Swapping side chains on a minibinder for TusB

Target, sulfurtransferase complex subunit TusB: MLHTLMKSPYFIDLDTMFLMVDLNDDIIMLQDGVIFAVDENFVLTYKSYINIIYILKEDLEARGLKNINSSFKVINYIQFVQLTFKHTTQMNW

Starting minibinder: MKKKRRKQIKAALKLLKERLKKIDAEDFENAEAQLSSLQNIYIALLVLADALSGDDDDDDDDDEELEEINEIINEVERLKPKVKRKIKKAQ

In silico complex, binder last:
């Protein structure tokens, strides 16, 4: 399953989301969801999941976000589409 | 930088069109999985359309890529009712 984050941190039940994340799942941060990448509480709390979290580069650049943890996987539009093909189901948070 | 983004979006649209053709031509999974794949393609198309619209520059941002996105969306919407009927009949 691909978990899609498009909203800022204040609108998401992250504890519920991460309870639903399985071993073969991936997470993609898009639009305002990329703000999680610079939230220190998020990074510390969910540190073990950061290696399955993908971030669209263009959304980071549009918001001027820098100094993100190197374990996040920053991807372009081509890689984003390929990631959606990897999974048969998607959940938007 | 803008031309690089547009090139990436064109390549991404080609991949989405190829995937949609496979879903239309061959059903390797049950109808629910087919519907989920159509929904994933639709979400990806919305992300790409937003990316093209969010940079509203007068410099030759013609509607070619947006027109292509709309054509693919129309095909997705054409296929959804067929797949939904399969799900209903299987119930």
């Amino acid at each position: 399953m691909l978990h899609t984050l498009m909203k800022s941190p204040y609108f998401i039940d992250l504890d519920t989301m991460f309870l639903m994340v399985d071993l073969n799942d991936d997470i993609i941060m898009l639009q305002d969801g990329v703000i999680f990448a610079v939230d220190e509480n998020f990074v510390l709390t969910y540190k073990s999941y950061i290696n399955i979290i993908y971030i669209l580069k263009e959304d980071l650049e549009a918001r001027g976000l820098k100094n993100i943890n190197s374990s996040f996987k920053v991807i372009n539009y081509i890689q984003f589409v390929q990631l959606t093909f990897k999974h048969t189901t998607q959940m938007n948070w | 930088m803008k031309k690089k983004r547009r090139k990436q979006i064109k390549a991404a649209l080609k991949l989405l069109k190829e995937r949609l053709k496979k879903i239309d031509a061959e059903d390797f999974e049950n109808a629910e999985a087919q519907l989920s794949s159509l929904q994933n393609i639709y979400i990806a198309l919305l992300v790409l359309a937003d990316a093209l619209s969010g940079d509203d520059d007068d410099d030759d941002d013609d509607d070619e890529e947006l027109e292509e996105i709309n054509e693919i969306i129309n095909e997705v919407e054409r296929l959804k009712p067929k797949v939904k009927r399969k799900i209903k009949k299987a119930q």

Every structure and outcome here is computed, not measured in the laboratory.

1. Problem: The starting binder is the baseline. What do K2->S/R19->E/K80->M do to it? Solution: Computed binding is essentially unchanged, and the baseline stays. Positions 2 and 80 make no lasting target contact. In helix 1, E19 rests against target F85 as R19 does, suggesting that this contact needs no positive charge.

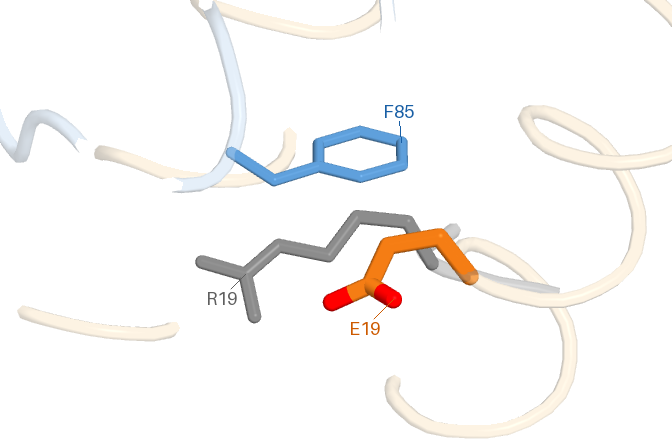
R19->E beside target F85, with the old side chain gray, the new one orange and target residues blue. Dashes in these pictures mark polar contacts in a single prediction; the text goes by what most predictions agree on, which may be fewer bonds.

2. Problem: How does I9->V/L15->D/R19->Q/A44->G fare? Solution: It ranks far worse, with no reliable modelled complex. In the baseline, helix 1 residues I9, L15 and R19 lie along target Y77, V81 and F85, while A44 in helix 2 meets target F80. Trimming nonpolar contacts and bringing a carboxylate to this greasy surface could both hurt.

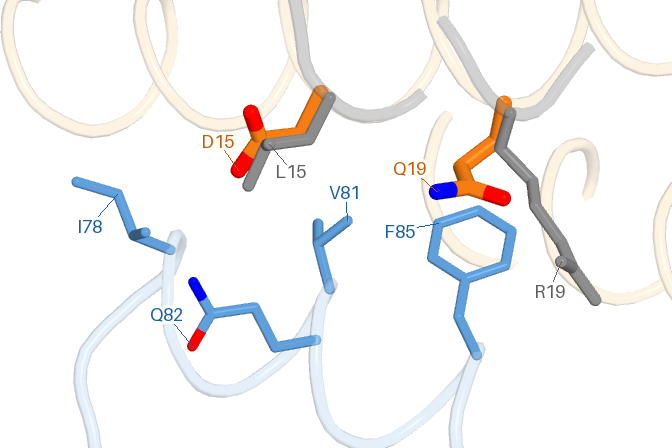
L15->D and R19->Q with target I78, V81, Q82 and F85.

3. Problem: What follows from A11->E/N40->L/V47->I/L48->F? Solution: A large predicted gain makes this mutant the baseline. In helix 2, position 40 trades a hydrogen bond to the target's H87 backbone for contacts with L2, T84 and Q90. F48 extends beyond target Y77 to F80 and V81. I47 keeps target F80 and exchanges L30 for Q31, while E11 keeps target I78. Fuller nonpolar packing probably helps, though no swap is isolated.

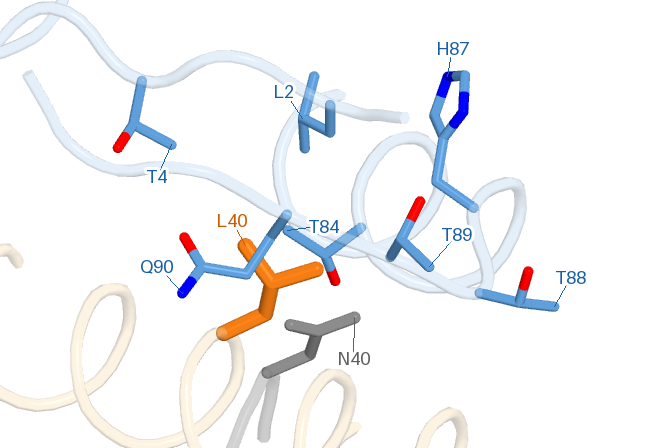
N40->L among target L2, T4, T84 and H87 through Q90.

4. Problem: How does Q8->A/A12->Q/Q39->K/D50->A compare? Solution: It ranks far worse and cannot be placed confidently. The swaps remove Q8, which lies against target N76 and Y77, and Q39, which hydrogen-bonds to target Q90. A12 sits just off target Y77, I78 and V81, where glutamine may not fit. D50 only grazes the target.

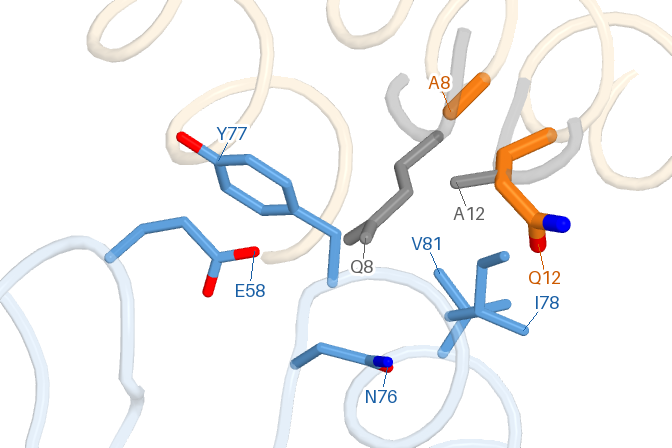
Q8->A and A12->Q near target N76, Y77, I78 and V81.

5. Problem: What is the effect of R5->V/S36->G/E65->L? Solution: Computed binding goes up, and all these swaps join the baseline. V5 retains target Y77. In helix 2, G36 gives up serine's contact with target T89 and its hydrogen bond to the Q90 backbone, while L40 gains target H87. L65, in helix 3, has no steady target contact. These changes offer no clear explanation.

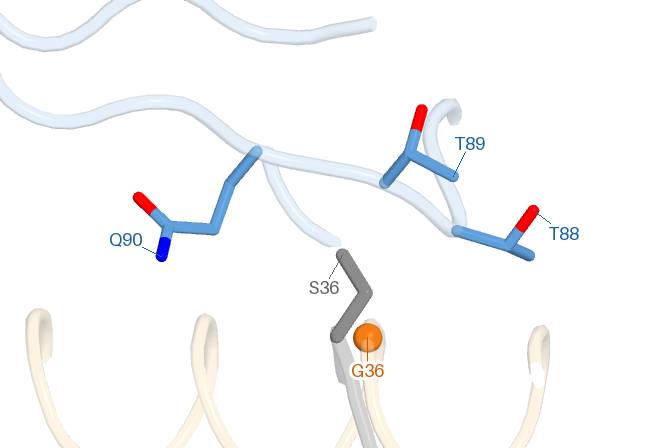
S36->G beside target T88, T89 and Q90.

6. Problem: What about L15->V/L40->M, hydrophobic swaps in helices 1 and 2? Solution: The predicted loss is large. V15 still meets target V81 and F85, but M40 holds only target T84 and Q90, losing L2 and H87. Branched leucine may fill that site better, although valine's weaker helix preference could also contribute.

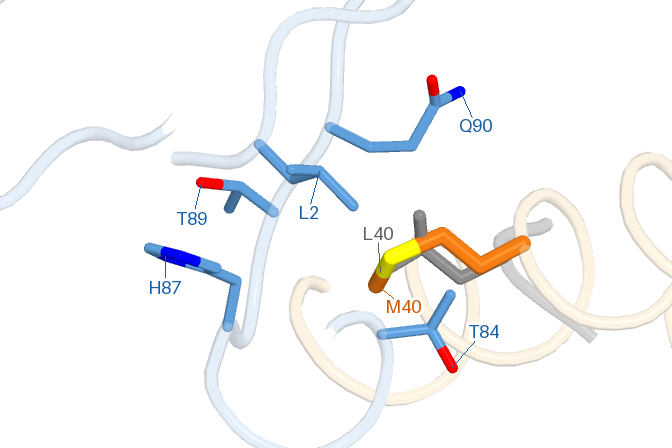
L40->M with target L2, T84, H87, T89 and Q90.

7. Problem: Where does Q8->Y/R19->F/A33->R/I43->V rank? Solution: Far worse than the baseline. Y8 keeps target Y77 but loses N76, V43 withdraws from target Q90, and binder V5 loses target Y77. F19 and R33 merely retain target F85 and T88, respectively. The added bulk appears to buy nothing while existing contacts loosen.

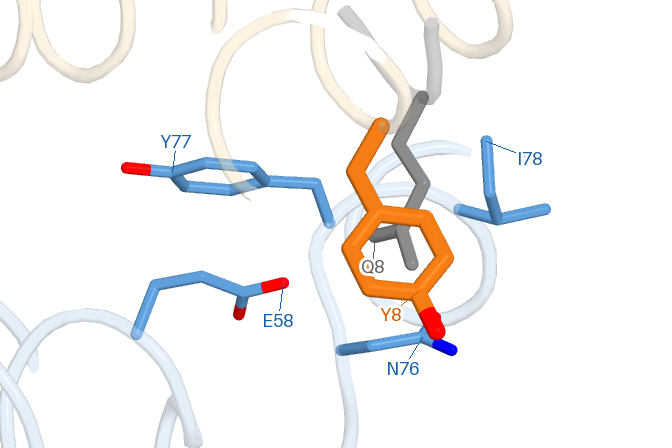
Q8->Y near target E58, N76, Y77 and I78.

8. Problem: What does E11->P/L16->Y do in helix 1? Solution: It is computed to be unfavorable. P11 still touches target I78, and Y16 keeps target V81 and F85 while adding a hydrogen bond to T84. However, binder F48 loses target V81. Proline lacks the backbone NH that a helix needs, so strain may outweigh the new bond.

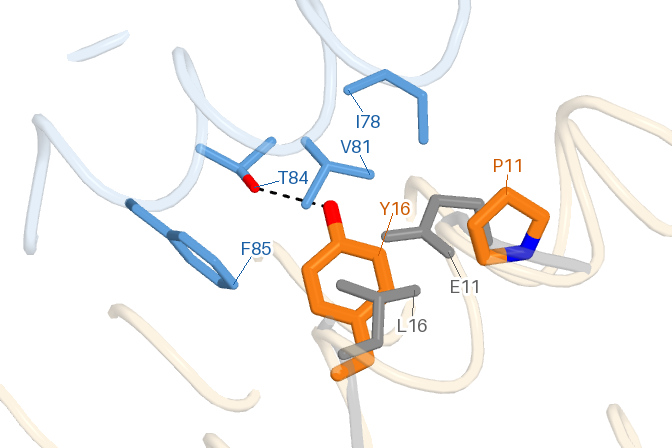
L16->Y and E11->P with target I78, V81, T84 and F85.

9. Problem: How does the binder respond to Q8->D/I9->V/L16->K/F48->W? Solution: The mutant is predicted to be severely damaging, and no dependable complex emerges. Baseline Q8, I9 and F48 surround target Y77, and L16 covers target V81 and F85. New charges and a larger ring may disrupt this largely nonpolar fit.

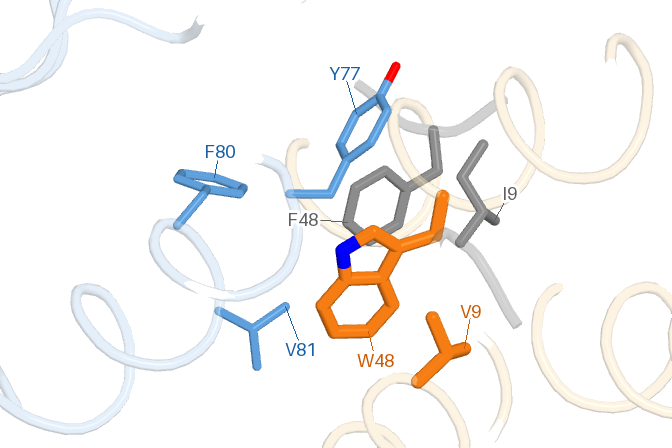
F48->W and I9->V with target Y77, F80 and V81.

10. Problem: What comes of A12->Y/E32->Q/Q39->N? Solution: Computed binding goes down sharply. Y12 reaches target Y77, I78 and V81 and hydrogen-bonds to the I78 backbone, but its helix 1 neighbors Q8, I9 and L15 each lose contact with part of the target. The ring may wedge the helix away. Positions 32 and 39 remain marginal.

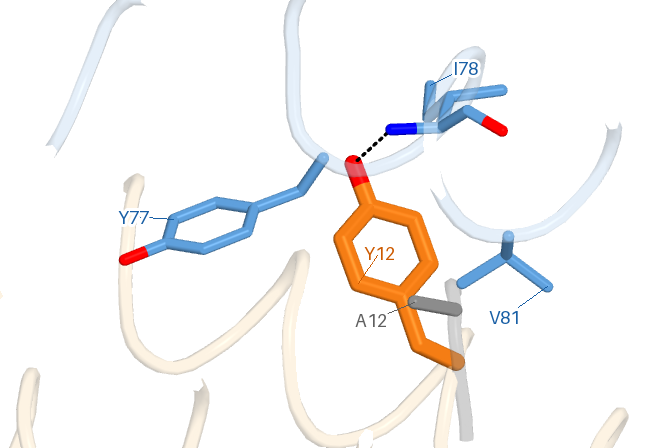
A12->Y against target Y77, I78 and V81.

11. Problem: How does V5->I/L15->M/L16->I, all in helix 1, perform? Solution: It ranks worse. M15 adds target I78, but I5 drifts from target Y77, and I16 keeps target V81 while losing F85. Isoleucine branches nearer the backbone than leucine, which may limit its reach from position 16.

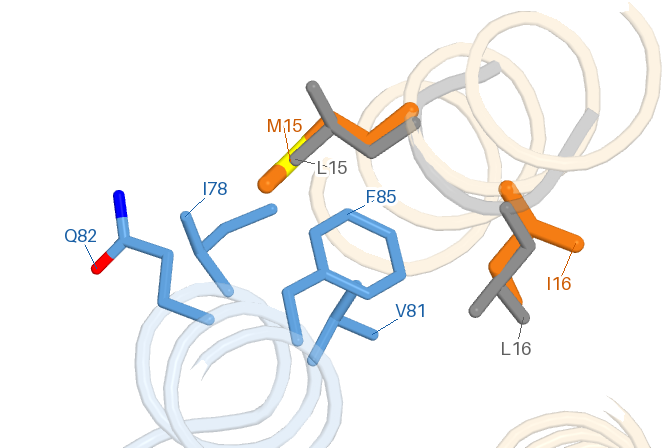
L15->M and L16->I with target I78, V81, Q82 and F85.

12. Problem: What happens with L15->A/Q39->F/F48->V? Solution: The mutant is predicted to be tolerated, without replacing the baseline. A15 keeps only target F85 and V48 only target Y77, whereas F39 leans more firmly on target Q90. Either that compensates, or bulk at 15 and 48 matters less than their contacts suggest.

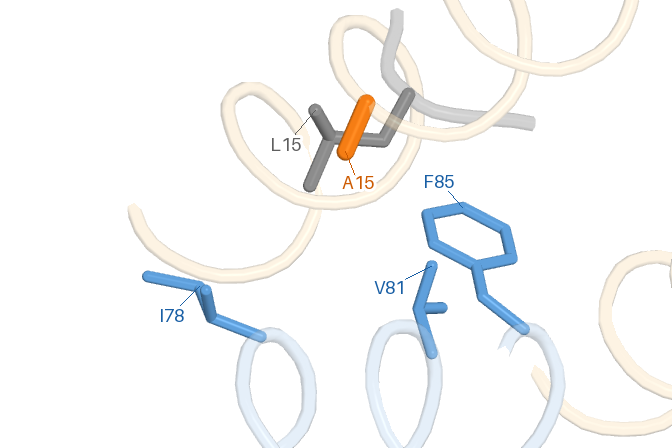
L15->A near target I78, V81 and F85.

13. Problem: What is the result of A44->I/D50->N in helix 2? Solution: A predicted loss. Position 44 shifts from target F80 to T84, while binder L40 loses target L2 and T84. N50 stays at the fringe of target Q31, as D50 does. Isoleucine probably crowds a space suited to alanine.

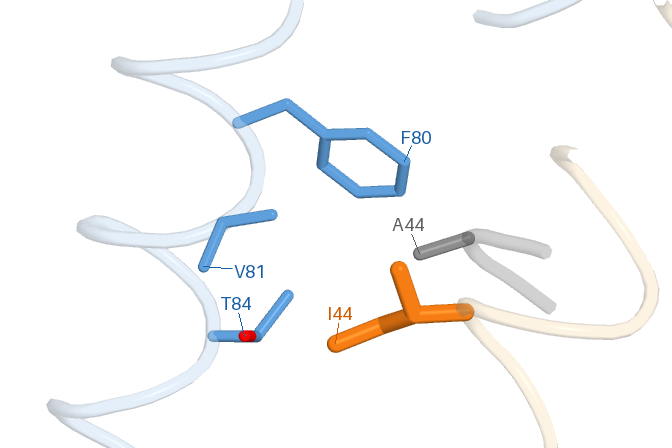
A44->I with target F80, V81 and T84.

14. Problem: How does K2->S/R19->K/A33->E/Q39->R score? Solution: It ranks level with the baseline, which stands. K19 keeps target F85, E33 keeps target T88, R39 only brushes target Q90, and S2 makes no stable contact. These positions seem exposed enough to accept polar or charged side chains.

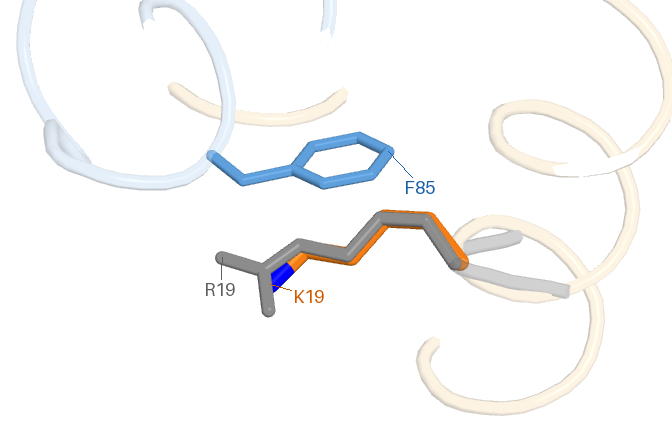
R19->K beside target F85.

15. Problem: What does E11->S/S37->A/D50->Y/A51->L bring? Solution: Computed binding goes down. S11 retains target I78, A37 loses a faint contact with target H87 and T88, and Y50 remains peripheral. L51 presses on target Y77, but binder L40 loses target L2 and I47 loses target L30. Extra bulk may displace helix 2.

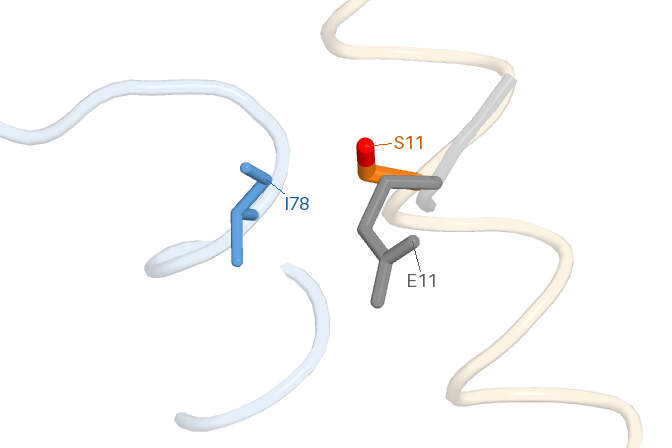
E11->S beside target I78.

16. Problem: How does A12->L/F28->W/I47->E/A51->G turn out? Solution: It ranks far worse, and its placement is uncertain. Baseline I47 lies against target L30, Q31 and F80, a mostly nonpolar site where glutamate would be costly to bury. L12 may crowd target I78 and V81, and G51 may loosen helix 2. Loop position 28 has no regular target contact in the baseline.

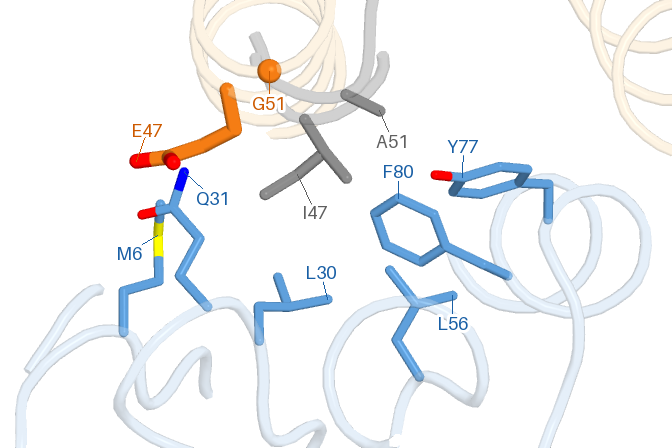
I47->E and A51->G, laid onto the baseline's pose, with target M6, L30, Q31, L56, Y77 and F80.

17. Problem: What changes with L15->K/G36->S/S37->A? Solution: Predicted binding holds steady, so the baseline is kept. K15 meets target V81 and F85 like leucine, presumably through its hydrocarbon stem, and A37 slips out of contact. S36 restores the hydrogen bond to the target's Q90 backbone with no net gain, casting doubt on glycine's role in mutant 5.

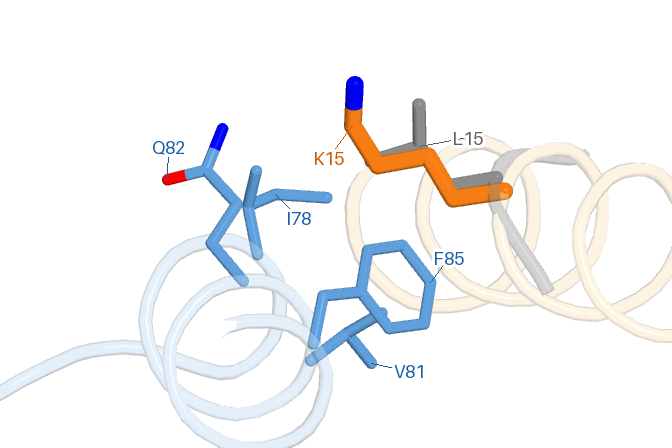
L15->K with target I78, V81, Q82 and F85.

18. Problem: What does I43->M/I47->V achieve in helix 2? Solution: It is predicted to be advantageous and becomes the baseline. Position 43 leaves target Q90 for M6 and F80, while V47 keeps target F80 but releases L30 and Q31. Flexible methionine plausibly reaches a more hydrophobic site, with the smaller valine making room.

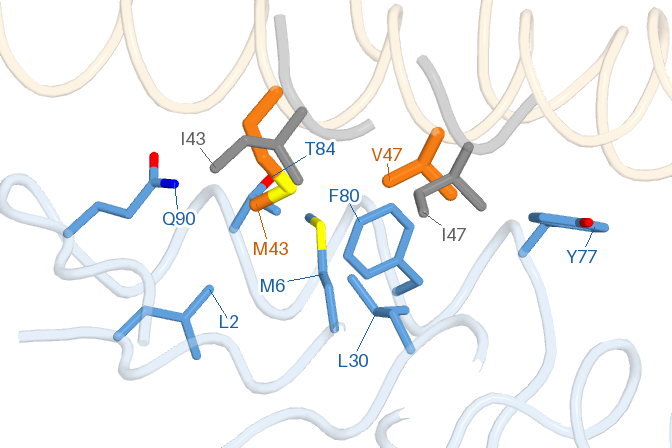
I47->V and I43->M with target M6, L30, F80 and Q90.

Mutant 18 is the best overall and ranks far better than the start. It carries R5->V/A11->E/S36->G/N40->L/I43->M/L48->F/E65->L, with position 47 back to valine.

Final sequence: MKKKVRKQIKEALKLLKERLKKIDAEDFENAEAQLGSLQLIYMALLVFADALSGDDDDDDDDDELLEEINEIINEVERLKPKVKRKIKKAQ

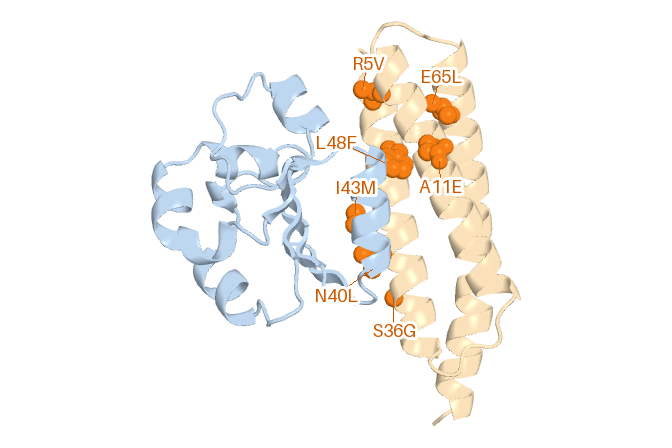
The final complex, with the target pale blue, the binder pale orange and side chains that differ from the start as orange spheres.

The predictions favor a binder whose helices 1 and 2 cover the target's hydrophobic Y77, I78, F80, V81 and F85. On helix 1, they favor glutamine at 8 beside target N76 and I78, valine at 5 and isoleucine at 9 against Y77, and leucine at 16 across V81 and F85. On helix 2, they favor leucine at 40 among target L2, T84, H87 and Q90, methionine at 43 toward M6 and F80, and valine at 47 against F80. Position 48 suits a nonpolar side chain at target Y77, preferably perhaps phenylalanine. Binder positions 15, 19, 33 and 39 allow some variety.

The predictions argue against enlarging the binder's A12 or A44, placing proline in helix 1, or putting charge at 16 or 47. Extra hydrogen bonds appear less valuable than a close nonpolar fit. Since every mutant combines swaps, these preferences remain inferences.